# Design review of a minibinder against a Streptomyces N-acetyltransferase

Target N-acetyltransferase sequence: MTSTFPDISISTDRLVLRPFEEADVPALTEMMADDQIAAWTTQPVPYTRDEARDHVTRRAPVARTSGDGIVFAVTEFLTQRLVGTVELGSTDWRVLSAEARYATASWARGEGYASESLLAVAQWLFHDQKFERLELRTAADNTAGQQVAQKLGCISEGVLRNAWIARTRTEDGGWAEIRTDLIVWSLLPEDLDGAFEQMAEAGGYAPYPDWHGAH

Starting binder sequence: GIVVHPNRGNTPLGKLADFIEMVIANIQFMIERQGRLVKRLNRLLEEKKEEGASEEEIEEIEQGIEDAKATAEYLEEVKAVFEELLAEVEAAMQ

Backbone model:
């Protein structure tokens, strides 16, 4: 039997994680054109409005209804501005495992949005969807990505050698592909439940651990 | 915390309901912040009493606790209004 993800949104203290809408296409196009995002992803370069529209109107909805994944636009509630995306993919409904991928808009970096949105998705995935495992995979030389995984409390499980192709700018302004290793990170429901119990027992204002990193 | 809510909205009423639910969630987060503030102020009050702080300083902290509790009560009333509005919008969708 095929399982599917529900059509839902997730609210946090300052964020709303929701499906992309066609009105988001200009902002998504601008976000994905950023060099830091292009360096660590496999998206087309240059990233076009047609690519963004196809993602929003076809690929993301199809992924959700087929059970392959789910895509969230990450928006700040008060401003309604797009600040990033979080996506689940590589979903295995027998094992109850999924891989998270994310990006943070260049105009929104340094505010902790990546960590907050990934934590929100993990909480929903484990507690509402009853999943047993969430993976992140980070290029071995992507220090920012590794810091996000560490701040979430993920455990490194090893290195997949030559498992990714990253990009770097050439001297003449083009792009070159560079093969790199991937670090596999995992997060389990018990990794989150213990942290929540400790935070609740602290009393008063008990923010989550110091998650305000560069991203 | 998070609040998970269904998407109702490929119609104007559905989009309105979804927005109202997001407002309700935000008000709930505001209420929780007031609760954490009350806990911090109670802790501060006990520390200041042990330090022998002045009557004026203790009264200021106690007033802050009362203000935070009153704010939370007001926010609960506002939340209830939006919850009633959501129910009306949902009924109109049927």

All structures and binding outcomes described here were computed, and none was measured.

1. Gly64Ala came out about level with the starting design in the prediction. Neither residue made steady contact with the target from this site in the binder's second helix, and the starting design remained the template.

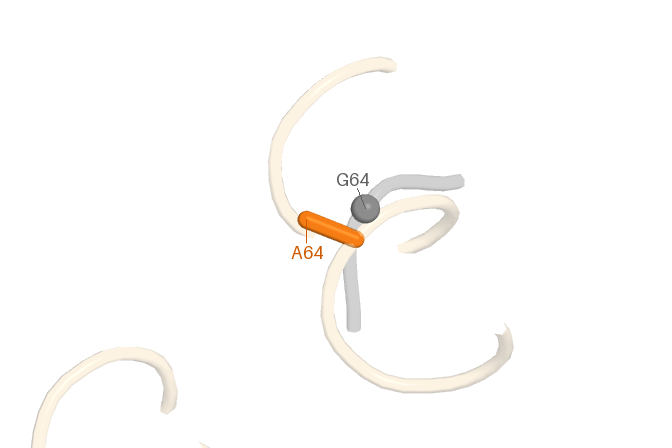
Gly64Ala is shown with the old residue in gray and the new in orange; target residues, otherwise blue, are too distant to appear. The close-ups each come from a single predicted structure, whose polar contacts are dashed; some don't hold up in repeat predictions, and the text doesn't count them.

2. Met22Tyr + Val23Ile, in the first helix, came out ahead in the prediction and became the template. Tyr22 kept methionine's packing against target Val16 and Phe77, and added packing and a hydrogen bond with target Ser9. The longer Ile23 rested against Phe77, which valine had only grazed. Binder Phe19 also gained contact with Phe77, and binder Asn26 hydrogen-bonded to the backbone of target Asp13. Fuller coverage of this hydrophobic patch probably helped, though neither mutation could be credited alone.

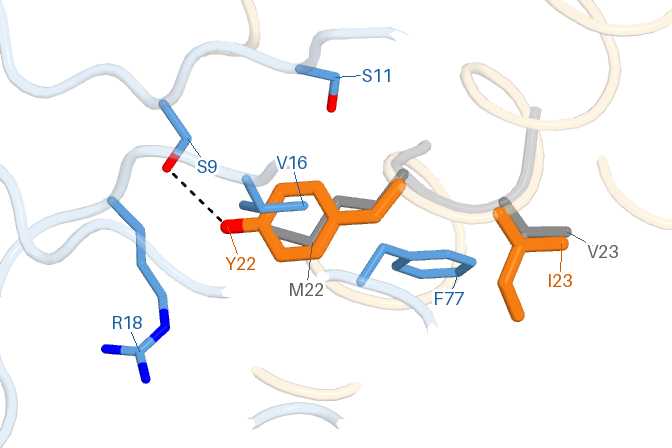
Met22Tyr + Val23Ile is shown with target Ser9, Ser11, Val16, Arg18 and Phe77.

3. Lys15Leu + Phe29Met fell far behind the template in the prediction. The first helix lost both the Lys15 salt bridge to target Glu21 and the Phe29 packing against target Ser11, Thr12 and Asp13. Leu15 only brushed target Gln80, and Met29 found no steady partner. The binder shifted, its Asn10 reaching target Arg18 and Glu21 while its Asn7 and Tyr22 lost their hydrogen bonds to target Ser9.

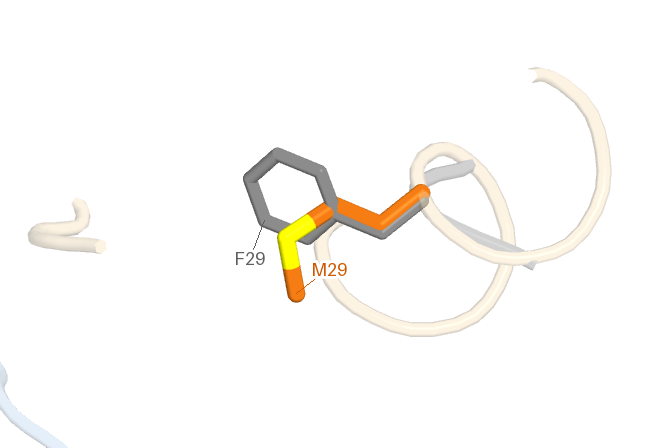
Phe29Met is shown with the old binder laid onto the new pose and no target residue close enough to draw.

4. Ile2Leu + Val3Thr came out far behind, and the prediction could not place the binder reliably. In the template, Ile2 in the N-terminal loop nestled against target Ile10, Ala120, Gln123 and Trp124, while Val3 in the strand paired its backbone with target Ser11. Leucine's different branching may have fitted that largely hydrophobic site poorly, but the polar threonine could also have contributed.

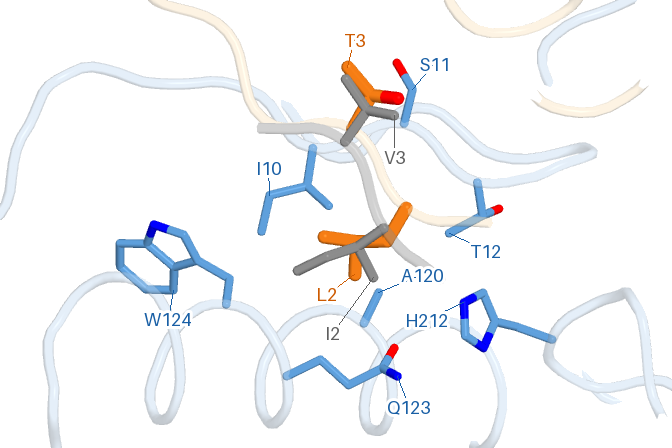
Ile2Leu + Val3Thr is shown with target residues including Ile10, Ser11, Ala120, Gln123 and Trp124.

5. His5Tyr, in the strand, landed far behind in the prediction. Tyrosine kept the backbone pairing and packing with target Ser9 and a hydrogen bond to target Ser11, but lost histidine's packing against target Ile10 and Ser11. The pose moved, separating binder Tyr22 from Ser9 and binder Ile23 from target Phe77. The larger ring may have kept the strand and helix from seating together.

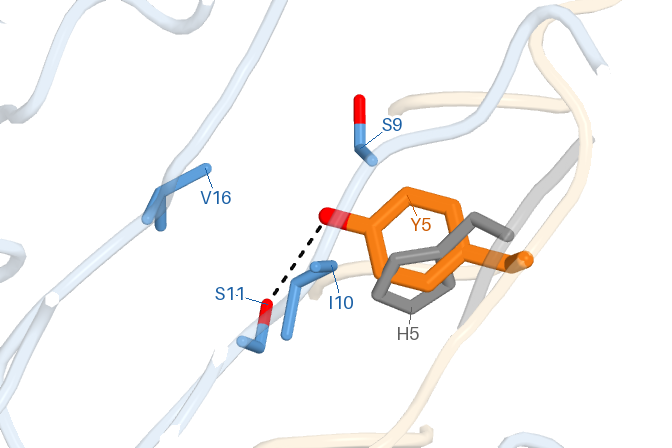
His5Tyr is shown with target Ser9, Ile10, Ser11 and Val16.

6. Met30Gln came out ahead in the prediction and joined Tyr22 and Ile23 in the template. It made a first-helix position more polar, but neither side chain touched the target steadily, so the contacts did not explain the gain.

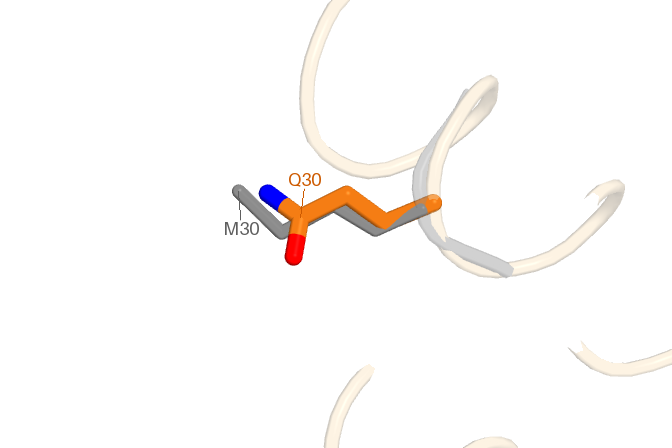
Met30Gln is shown with the old binder laid onto the new pose and no target residue in range.

7. With Ile58Leu, the prediction was essentially unchanged, and the template was kept. Both isomers lacked a steady target partner at this second-helix position.

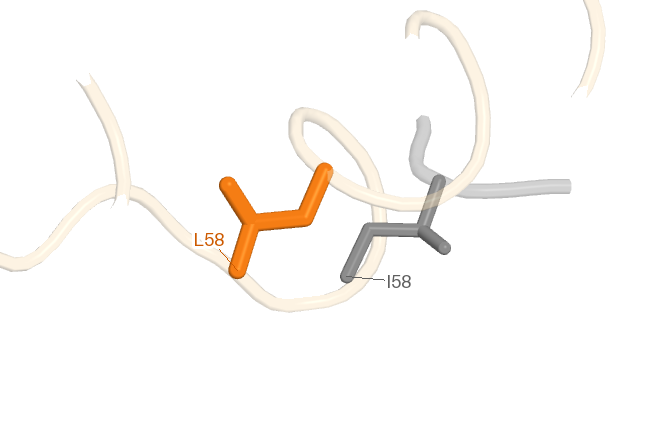
Ile58Leu is shown with no target residue near enough to draw.

8. Glu57Val finished about even with the template in the prediction and was not adopted. It removed a negative charge from the second helix, at a site where neither residue engaged the target consistently.

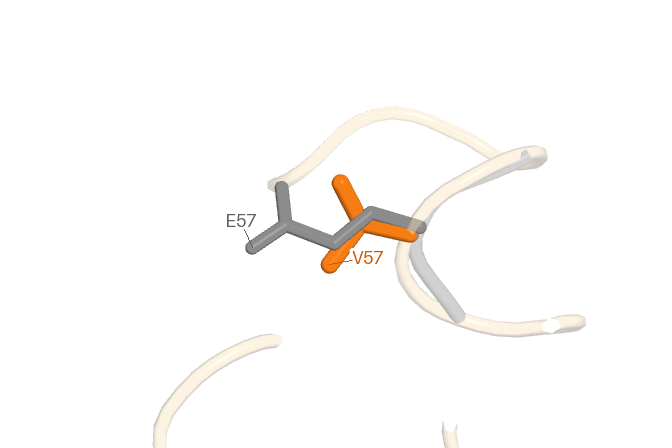
Glu57Val is shown with the old binder overlaid on the new pose and no target residue nearby.

9. The prediction put Ile23Leu + Phe29Gln far behind. Leu23 did not keep isoleucine's contact with target Phe77, and Gln29 did not replace the ring lying against target Ser11, Thr12 and Asp13. In the altered pose, binder Tyr22 moved to Thr12 and Asp13, and binder Asn7 lost its hold on target Ile8. Either mutation could have unseated the helix.

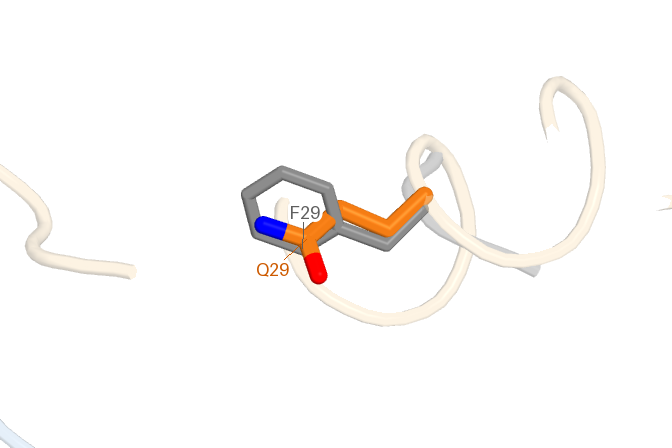
Phe29Gln is shown with the old binder laid onto the new pose and no target residue within reach.

10. Val3Asn came out behind in the prediction. The backbone hydrogen bond to target Ser11 survived, and binder Val4 gained contact with target Ile10, but binder His5 lost its contacts with Ile10 and Ser11. Asparagine generally favors a strand less than valine does, which may have been the cost here.

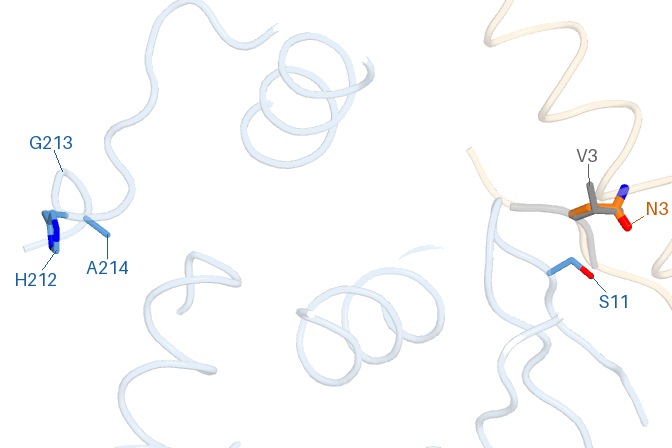
Val3Asn is shown with target Ser11, His212, Gly213 and Ala214.

11. Tyr22Phe roughly tied with the template in the prediction, and tyrosine stayed. Phenylalanine gave up the hydrogen bond to target Ser9 while still packing against target Ser9, Val16 and Phe77. This suggested that the ring mattered more than its hydroxyl.

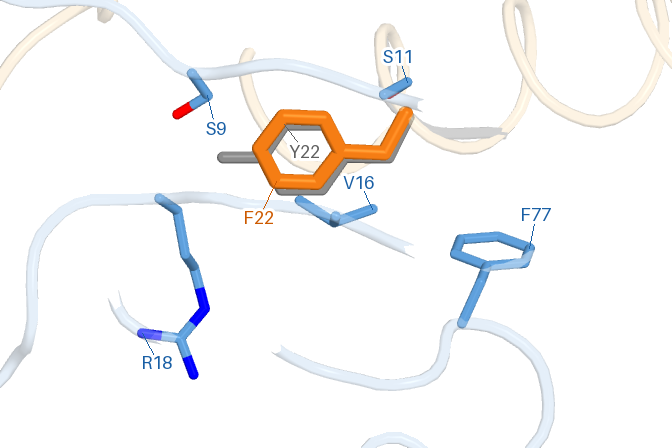
Tyr22Phe is shown with target Ser9, Ser11, Val16, Arg18 and Phe77.

12. Lys15Arg + Phe29Trp ended far behind in the prediction. Arg15 lay against target Gln80 instead of forming the salt bridge to target Glu21, and Trp29 lost the packing against target Ser11, Thr12 and Asp13. The binder moved, and its His5 and Asn7 lost contacts along the target strand. Preserving positive charge and aromatic character was apparently not enough, perhaps because tryptophan was too bulky.

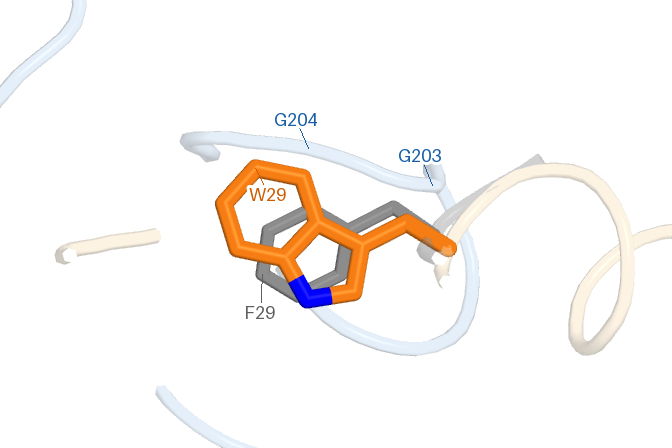
Phe29Trp is shown with target Gly203 and Gly204, the old binder laid onto the new pose.

13. Lys15Ala came out about level in the prediction, leaving the template as it was. The salt bridge to target Glu21 disappeared with nothing in its place, so it appeared dispensable. That pointed to the loss of binder Phe29 as the likelier problem in mutants 3 and 12, although leucine or arginine at position 15 could have done harm of their own.

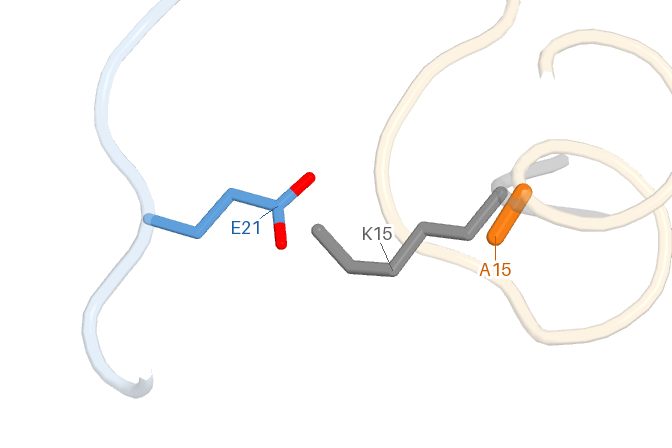
Lys15Ala is shown with target Glu21.

14. Tyr22Gly dropped far behind in the prediction. Where tyrosine had covered target Ser9, Val16 and Phe77, glycine only skimmed target Ser11 and Phe77. The pose changed, and binder His5 and Phe19 lost packing too. Removing the ring probably left a gap in the interface, and glycine may also have destabilized the helix.

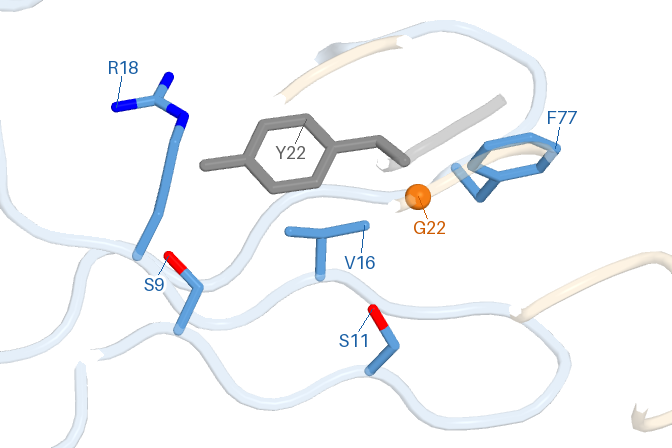
Tyr22Gly is shown with target Ser9, Ser11, Val16, Arg18 and Phe77.

15. Lys15Glu + Arg33Gln came out far behind in the prediction, with no dependable binding arrangement. In the template's first helix, Lys15 paired with target Glu21, and Arg33 made only glancing contact with target Asp13. Since alanine was tolerated at position 15, repulsion between Glu15 and Glu21 was more plausible than the missing salt bridge as a cause. The effect of Arg33Gln was not isolated.

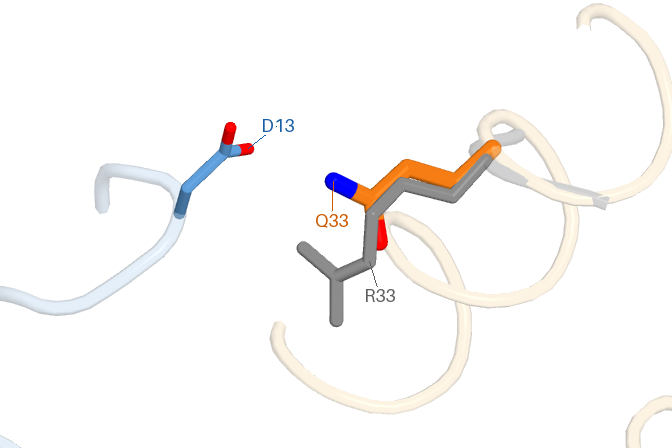
Arg33Gln is shown with target Asp13, the mutant laid onto the template's pose.

16. Pro6Glu, in the strand, ran about even in the prediction and was not carried forward. Proline had lightly touched target Asp7, Ile8 and Ala214, and glutamate brushed only the first two. Binder His5 lost packing against target Ser9 and Ile10 and its hydrogen bond to target Ser11, which suggested that the similar losses in mutant 10 did not by themselves explain that result.

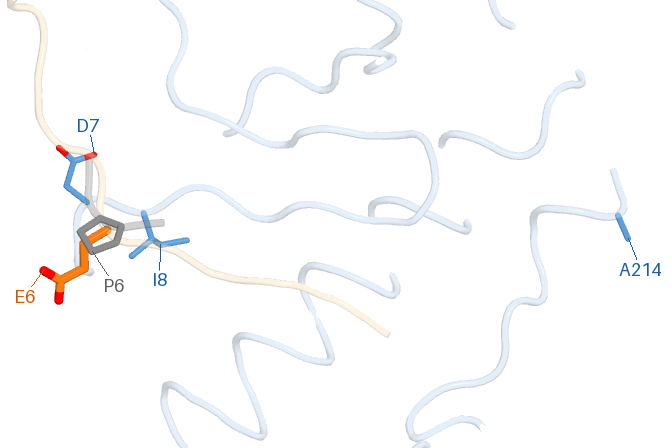
Pro6Glu is shown with target Asp7, Ile8 and Ala214.

17. Val4Pro + Asn7Arg finished far behind, and the prediction gave no trustworthy placement. Val4 had packed against target Ile8 and Trp124 and made a backbone hydrogen bond with target Ala214. Asn7, in the loop after the strand, had hydrogen-bonded to target Asp7, Ile8 and Ser9 and packed against target Asp7, Ile8 and Pro19. Proline lacks a backbone NH and tends to disrupt strands, while arginine may have been too long for that compact network. Either could have been responsible.

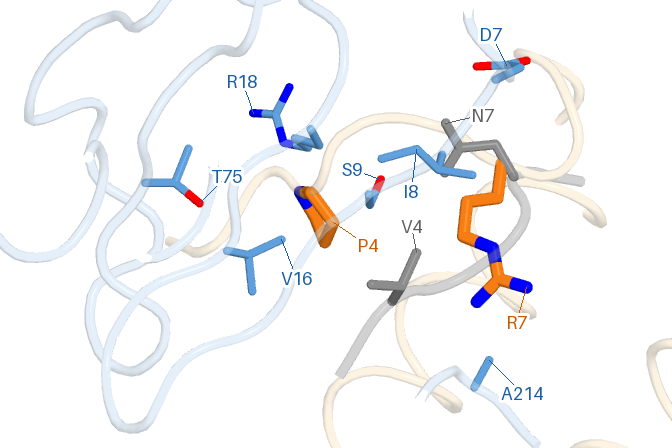
Val4Pro + Asn7Arg is shown on the template's pose, with target residues including Asp7, Ile8, Ser9 and Ala214.

The best design overall was mutant 6, carrying Met22Tyr + Val23Ile + Met30Gln. It came out far ahead of the starting design in the prediction, with a confidently modelled interface.

Final binder sequence: GIVVHPNRGNTPLGKLADFIEYIIANIQFQIERQGRLVKRLNRLLEEKKEEGASEEEIEEIEQGIEDAKATAEYLEEVKAVFEELLAEVEAAMQ

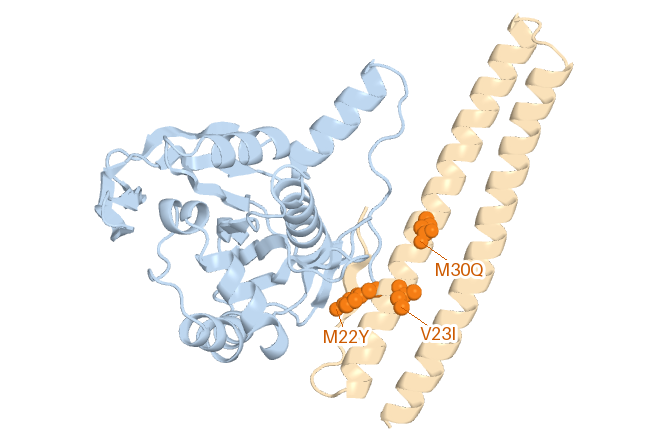
The final complex is shown with the target in pale blue, the binder in pale orange and the side chains changed from the start as orange spheres.

The predictions favored a binder strand paired with target Ser9 and Ser11 through the backbones of His5 and Val3. Around that pairing, they favored the branched hydrophobic Ile2 and Val4 against target Ile8, Ile10 and Trp124, and the short polar Asn7 beside target Asp7 through Ser9. On the binder's first helix, they favored an aromatic ring at position 22 over target Val16 and Phe77, with Phe19, Ile23 and Asn26 also gathered around Phe77. Binder Phe29 against target Ser11 through Asp13 looked worth keeping, though it was never mutated alone, and Gln30 was preferred to methionine without a visible contact.

The single changes to avoid in the binder were asparagine at 3, tyrosine at 5 and glycine at 22. Leucine at 2 or 23, threonine at 3, proline at 4, arginine at 7, glutamate at 15 and glutamine at 33 were suspect only as members of pairs. The Tyr22 hydroxyl, the Lys15 salt bridge, Pro6 and the tested second-helix positions made little difference to predicted binding.